# Shaping a nanobody against a DUF2147 protein

Our target is a DUF2147 domain-containing protein from Candidatus Opimibacter skivensis. The site we are looking at consists mostly of strands, with a few loop residues, and mixes hydrophobic side chains with acidic and polar ones.

Here is the target: MKTLLSTLIFFLMGLTSIYPQDYSLVGTWQGTKDGETGKFIFDKKGYAIMDQGGEKIGGKKYIAQGMTLKVIYDVNPTTDPKTIDFIIKKVDDDTEITRMVGIYKFVNEKTLILNLNTLDKVRPRKFDPHGEDQIVLSKIR

And here is our starting nanobody, a VHH of 115 residues: QVQLQESGGGLVQPGGSLRLSCAASGSRISRYVFGWYRQPPGKQREWVATIGRSGRTDYADSVKGRFAISRDNAKNTVYLQMNDLKPEDTAVYYCNARRWFLESWGQGTQVTVSS

The predicted pose of the binder on its target:
């Protein structure tokens, strides 16, 4: 009994010591691309909002094309690169309308790089500092 | 946000050419990635071509070598030059502008390729 318990504790402590903590996406992130400043807001419930010049799109409810929609973000932090999907769904029946697929990485707790393919729904395989779909974001809240 | 209006569609014989225009208003196009999409009769909308802010282009295999997308930021307009048109190119053609998650569509212009 004591030997098995000691072995399990040592193994679990060893695992937690090897794996670095992932930083949280939850919060408000701001970036500038081509002279325009925008925000990505990720909440604890899995909703994403994009705010550009005071115009907010997404979250748990917004109106577009005669539909009431929501935007959910879904991440896989165990892949390399880490993946993020932005999923647009109808609020009333949860039907997925479309999704945007991307990759992300933290530079540090307050700096996030996001690469999001909005064109052909093929997940980016690598970060490209000169890519039109890549943005560097700073945590502001 | 940016508003888009397509023009230049029409009836053309096989082997002919058309130039579609996508005129933008409400914002400068220099910061947008543009695409052309088409919806053939009874089929789903499909991607045709893309042009990035730097002028980088990409094309669907079915139109590569026959179609050319271009942009004129000074005129706030995007073009689709369509050459060697075939009956299967018959569709409503839509202009699309994207910036981050923001997306705008035009109303579409009909292209009909028929003898």
């Amino acid at each position: 009994m004591k030997t098995l318990l000691s072995t399990l504790i040592f193994f679990l402590m060893g695992l937690t010591s090897i794996y670095p903590q992932d930083y949280s996406l939850v919060g408000t992130w701001q970036g500038t691309k081509d002279g325009e400043t925008g925000k990505f807001i990720f909440d604890k419930k899995g909703y994403a909002i994009m705010d550009q010049g005071g115009e907010k799109i997404g979250g748990k409810k917004y109106i577009a094309q005669g539909m009431t929609l929501k935007v959910i973000y879904d991440v896989n932090p165990t892949t390399d690169p880490k993946t993020i999907d932005f999923i647009i769904k109808k609020v009333d029946d949860d039907t997925e309308i479309t999704r945007m697929v991307g990759i992300y990485k933290f530079v540090n707790e307050k700096t996030l790089i996001l690469n999001l393919n909005t064109l052909d729904k093929v997940r980016p395989r690598k970060f490209d500092p000169h890519g039109e779909d890549q943005i560097v974001l700073s945590k502001i809240r | 946000q940016v508003q888009l209006q397509e023009s230049g569609g029409g009836l053309v014989q096989p082997g002919g050419s058309l130039r579609l225009s996508c005129a933008a208003s409400g914002s400068r196009i220099s910061r947008y990635v543009f695409g052309w999409y088409r919806q053939p009769p009874g089929k789903q909308r499909e991607w045709v071509a893309t042009i990035g802010r730097s002028g980088r282009t990409d094309y669907a295999d079915s139109v590569k070598g026959r179609f050319a997308i271009s942009r004129d930021n000074a005129k706030n307009t995007v073009y689709l030059q369509m050459n060697d048109l075939k009956p299967e190119d018959t569709a409503v053609y839509y202009c699309n502008a994207r910036r981050w998650f923001l997306e705008s569509w035009g109303q579409g212009t009909q292209v009909t390729v028929s003898s």

Numbering runs sequentially along each chain and follows no antibody scheme. Every structure and effect here comes from comparing computed models, with nothing measured. A script picks the replacements, and we compare each variant with the template, meaning the best design so far.

## 1. R31Y

What R31Y does to predicted binding is strengthen it greatly. The starting nanobody cannot be placed reliably on the target, but with tyrosine at this CDR1 position it settles, and the ring lies against the target's E36 and Q52. A flat ring plausibly offers them a better packing surface than a flexible arginine. This variant becomes the template.

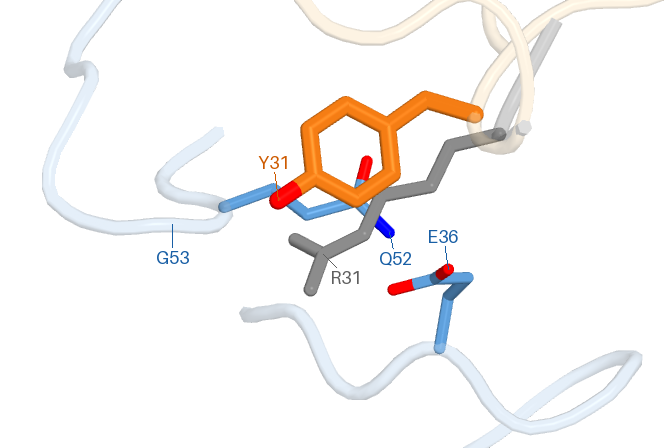
R31Y beside target E36, Q52 and G53 (blue), with the old side chain in gray, the new in orange, and the old binder overlaid on the new pose. Throughout, dashed lines are the polar contacts of just the one model drawn; only those that persist from model to model count as bonds in the text.

## 2. R28T and W100F

Following R28T and W100F, modelled binding is reduced. In CDR1, R28 forms a salt bridge with target E36, whereas threonine finds no lasting partner. In CDR3, phenylalanine keeps tryptophan's contacts with target F40 and M50, but trades K33, D133, Q134 and I135 for M100 and L116. The lost charge pair is a reasonable suspect, though either replacement could be responsible. We keep neither.

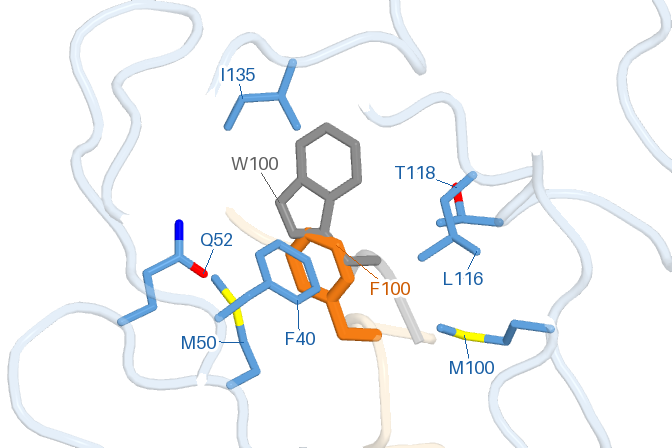
W100F among target residues including F40, M50, M100 and L116.

## 3. Y31H and E103I

For Y31H with E103I, we examine predicted binding and find a large loss against the template. The binder no longer has a dependable placement. Histidine replaces the tyrosine resting on target E36 and Q52, while isoleucine removes a CDR3 glutamate that touches target M100 and pairs with K121. The smaller ring, the missing charge or both may be at fault, and the template stands.

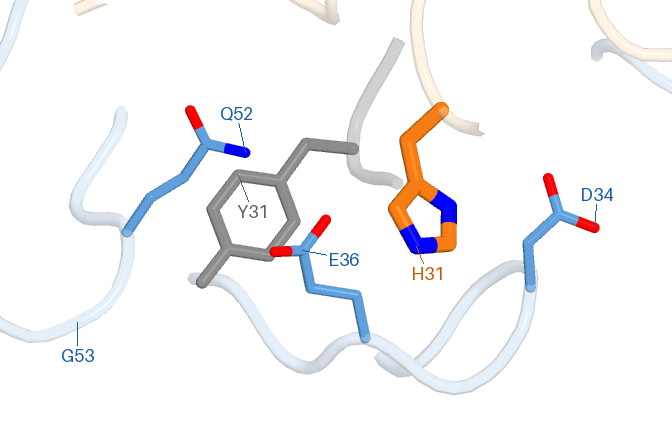
Y31H with target D34, E36, Q52 and G53.

## 4. F101S and E103Y

A note on F101S with E103Y: computed binding goes down. In the template, F101 of CDR3 nestles among hydrophobic target residues including F40, M50, V71 and F86. In the variant the binder shifts, and serine instead touches target T98 and hydrogen-bonds to the backbone of T118. Y103 gives up the salt bridge to target K121, and its backbone bonds to Q65. The new polar contacts apparently cannot repay the lost packing and charge, so we drop both replacements.

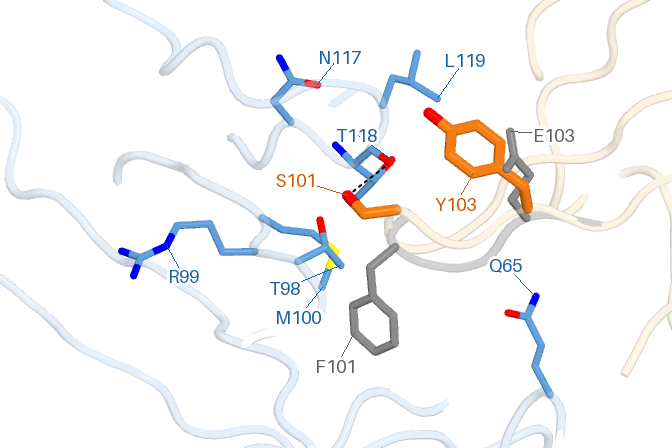
F101S and E103Y near target Q65, T98, M100 and T118, with the old binder overlaid on the new pose.

## 5. R53N

According to the prediction, the R53N variant binds far worse than the template. This CDR2 arginine forms a salt bridge with target D34 and hydrogen-bonds with E132, both in loops. With asparagine, no convincing complex emerges. We might infer that a short, neutral side chain suits this acidic neighborhood poorly. Arginine stays.

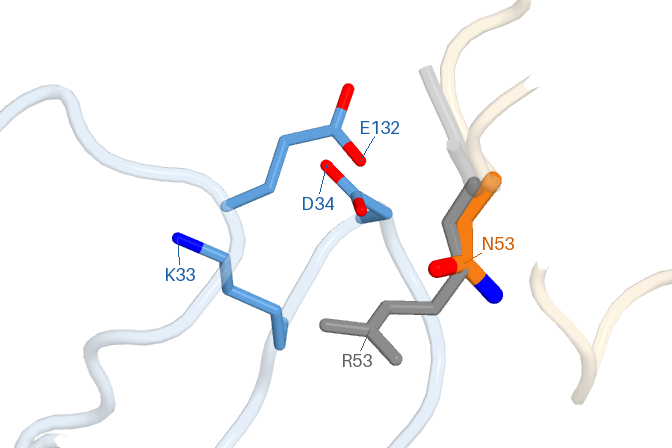
R53N with target K33, D34 and E132.

## 6. S54K and L102F

What S54K and L102F do to predicted binding is leave it about as it is. In CDR2, serine's hydrogen bond to target E132 gives way to a lysine salt bridge with D34. In CDR3, leucine touches target M50 and I57, phenylalanine keeps only I57, and the binder's R99 loses its bond to the backbone of target Q52. Gains and losses may simply cancel, and we keep the template.

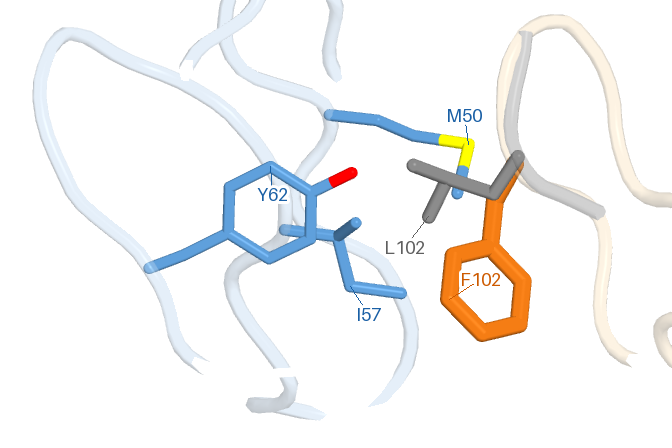
L102F with target M50, I57 and Y62.

## 7. S54G and R98K

Following S54G and R98K, modelled binding is enhanced. Glycine still hydrogen-bonds to target E132, now through its backbone. In CDR3, arginine's packing and hydrogen bond at target T118 disappear, and lysine only grazes L119.

So where is the gain? The binder moves, and although its R53 lets go of target D34, its R99 reaches target I57 and its W100 reaches A48 and I49. Better seating of CDR3 is a plausible explanation, but we cannot credit either replacement alone. Both join R31Y in the template.

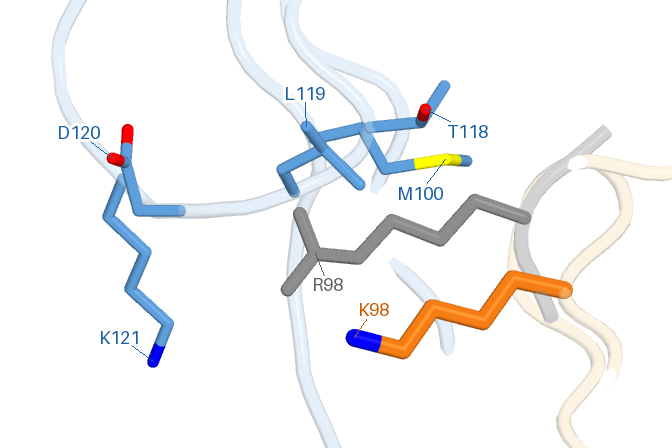
R98K near target M100, T118, L119 and K121.

## 8. R53P and G54S

When we examine R53P with G54S, the result is a large predicted loss, with no trustworthy binding orientation. In the template, both positions hydrogen-bond with target E132. Serine has already been tolerated at 54, so suspicion falls on proline, which removes the charge and constrains the CDR2 backbone. Neither is carried forward.

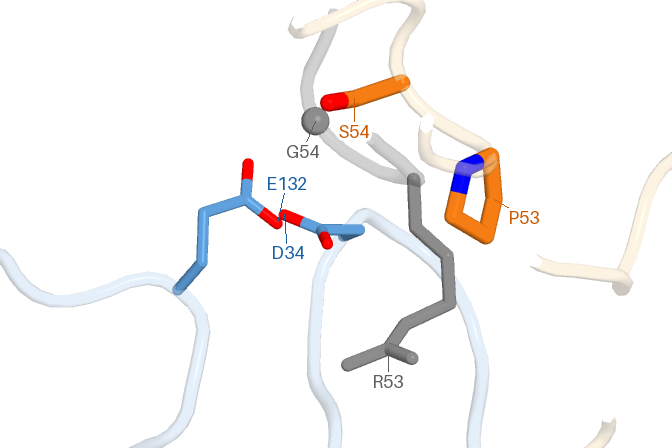
R53P and G54S with target D34 and E132.

## 9. R53I and L102W

A note on R53I with L102W: expected binding goes down sharply, and again the complex is too uncertain to read. Isoleucine cannot supply arginine's side-chain hydrogen bond to target E132, and tryptophan may crowd the spot where leucine meets target I57 and Y62. The result fits a preference for arginine at 53 without isolating it. The template is unchanged.

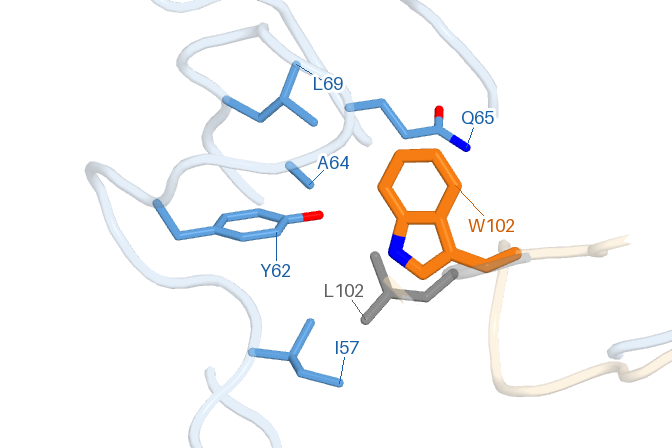
L102W with target I57, Y62, A64, Q65 and L69.

## 10. W100F

According to the prediction, W100F alone binds much like the template. The smaller ring keeps target F40, M50, I57, F86 and M100, giving up A48 and I49 but adding L116. This hydrophobic patch seems to accept either aromatic residue. That points toward R28T as the trouble in variant 2, although the template there is different. We retain tryptophan.

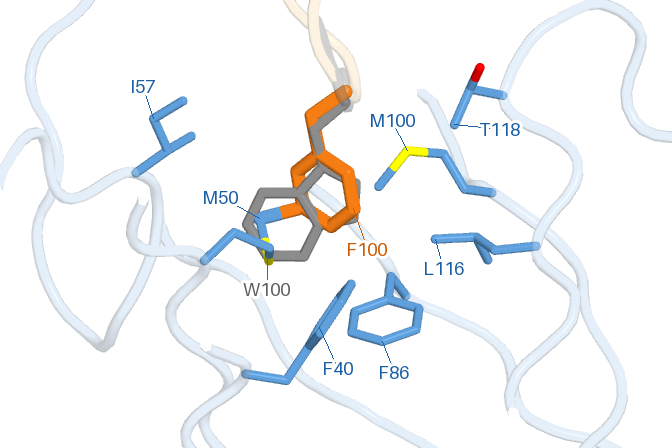
W100F among target residues including F40, M50, F86 and L116.

## 11. F101W

What F101W does to computed binding is weaken it greatly. Phenylalanine sits against target I57, Y62, V71, I88 and M100, and tryptophan keeps them all while adding M50. Next door, the binder's W100 trades target A48 and I49 for L116, an exchange we have just seen tolerated. The contacts therefore do not explain the loss, though the larger ring may strain the fit. Phenylalanine stays.

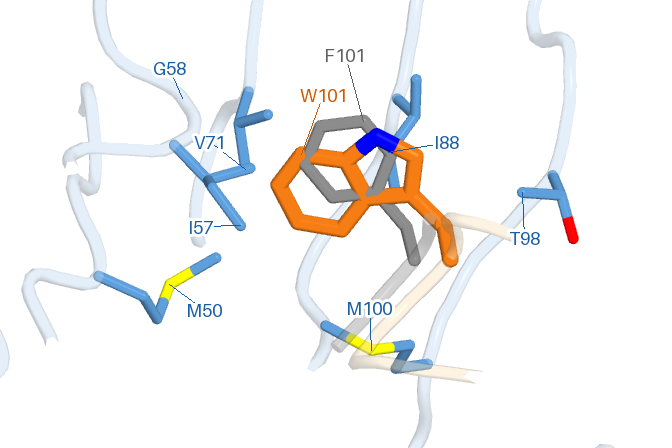
F101W among target residues including M50, I57, V71 and I88.

## 12. L102G

Following L102G, predicted binding is reduced. Leucine covers target I57 and Y62, while glycine merely brushes M100. Other contacts rearrange too: the binder's R53 gains a salt bridge to target E132, and its R28 loses the one to E36. Removing the side chain probably costs hydrophobic packing and loosens CDR3, so we keep leucine.

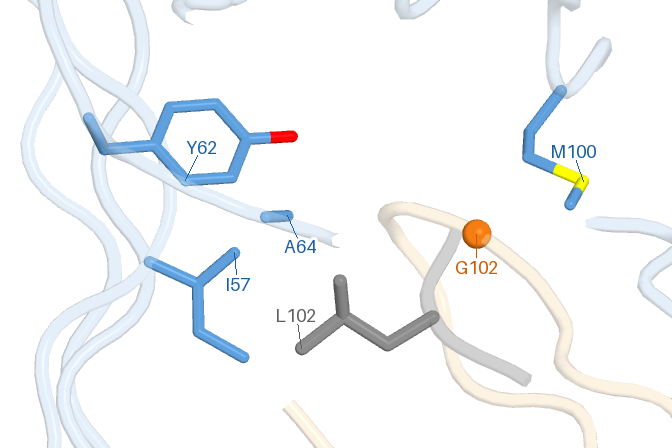
L102G with target I57, Y62, A64 and M100.

## 13. R28L and L102Y

We examine R28L with L102Y, and modelled binding shows a large loss against the template. Leucine at 28 leans on target E55 in place of arginine's salt bridge to E36. Tyrosine at 102 keeps target I57 and Y62 and adds A64, but the binder shifts and its S30 no longer rests on E36. A weaker hold on that glutamate may matter, as may the added bulk at 102. Both replacements are set aside.

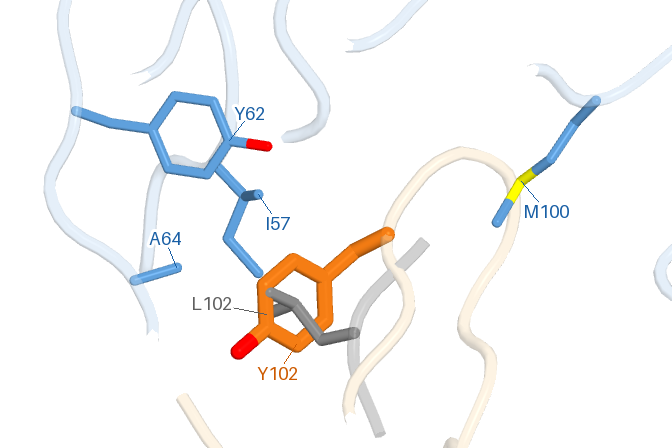
L102Y with target I57, Y62, A64 and M100.

## 14. G26L

A note on G26L: predicted binding drops steeply. Neither residue at this CDR1 position makes a lasting target contact, so the effect is presumably indirect. Glycine allows backbone shapes that leucine resists, and the loop may need one of them. Consistent with that, the binder moves, losing R28's salt bridge and S30's packing at target E36. Glycine remains.

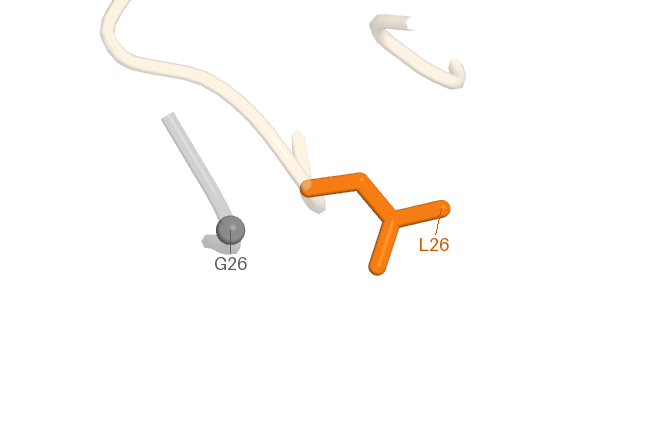
G26L, with no target residue near enough to draw.

## 15. G52Y and W100Y

According to the prediction, the variant with G52Y and W100Y binds better than the template. In CDR2, glycine hardly reaches target E132, whereas tyrosine lies against both E132 and L119. In CDR3, Y100 keeps target F40, M50 and M100, and exchanges tryptophan's other contacts for L116 and T118.

The binder's V33 and K98 also close onto target L119, and its Y31 reaches E55. Fuller packing around the L119 loop may explain the gain, though we cannot separate the two replacements. Notice that the binder's R53 loses its bond to target E132, so that bond alone cannot explain the sensitivity of position 53. We keep both replacements.

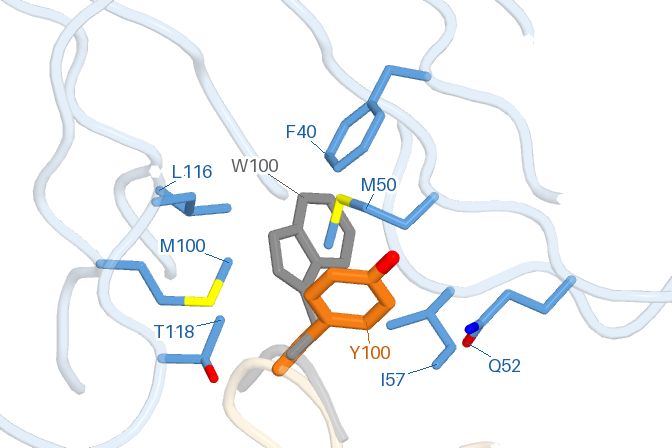
W100Y among target residues including F40, M50, M100, L116 and T118.

## What this target wants

Our best design carries R31Y, G52Y, S54G, R98K and W100Y. It is predicted to bind far better than the start, with a confidently modelled interface.

Here is its sequence: QVQLQESGGGLVQPGGSLRLSCAASGSRISYYVFGWYRQPPGKQREWVATIYRGGRTDYADSVKGRFAISRDNAKNTVYLQMNDLKPEDTAVYYCNAKRYFLESWGQGTQVTVSS

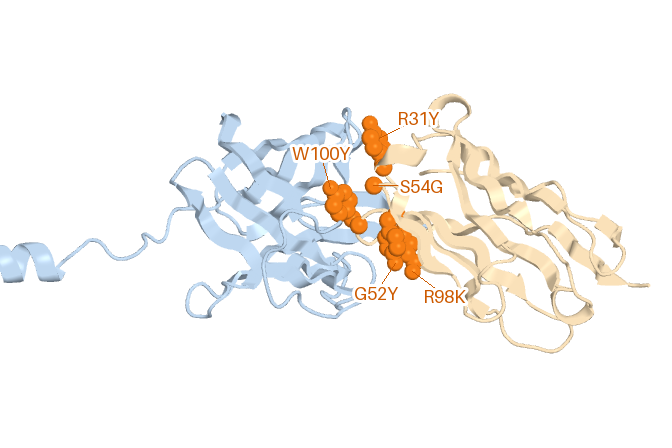
The whole final complex, with the target pale blue, the binder pale orange and side chains that differ from the start as orange spheres.

First, the predictions favor a hydrophobic CDR3 fitted to the target's strands. That means an aromatic residue at binder position 100 against target F40 and M50, phenylalanine at 101 against V71 and I88, and leucine at 102 over I57 and Y62.

Second, they favor charged and polar partners for the nearby acids. The binder's R28 and S30 hold target E36, its R99 and S27 hold target E55, and its Y31 lies across both. Around target L119 and E132, they favor tyrosine at binder position 52, tested only alongside Y100, and the pairing of G54 with K98.

Finally, they argue against enlarging the binder's F101, stripping the side chain from L102 or giving up the charge of R28. They also favor leaving its G26 and R53 alone, even though neither makes a steady contact in the final interface.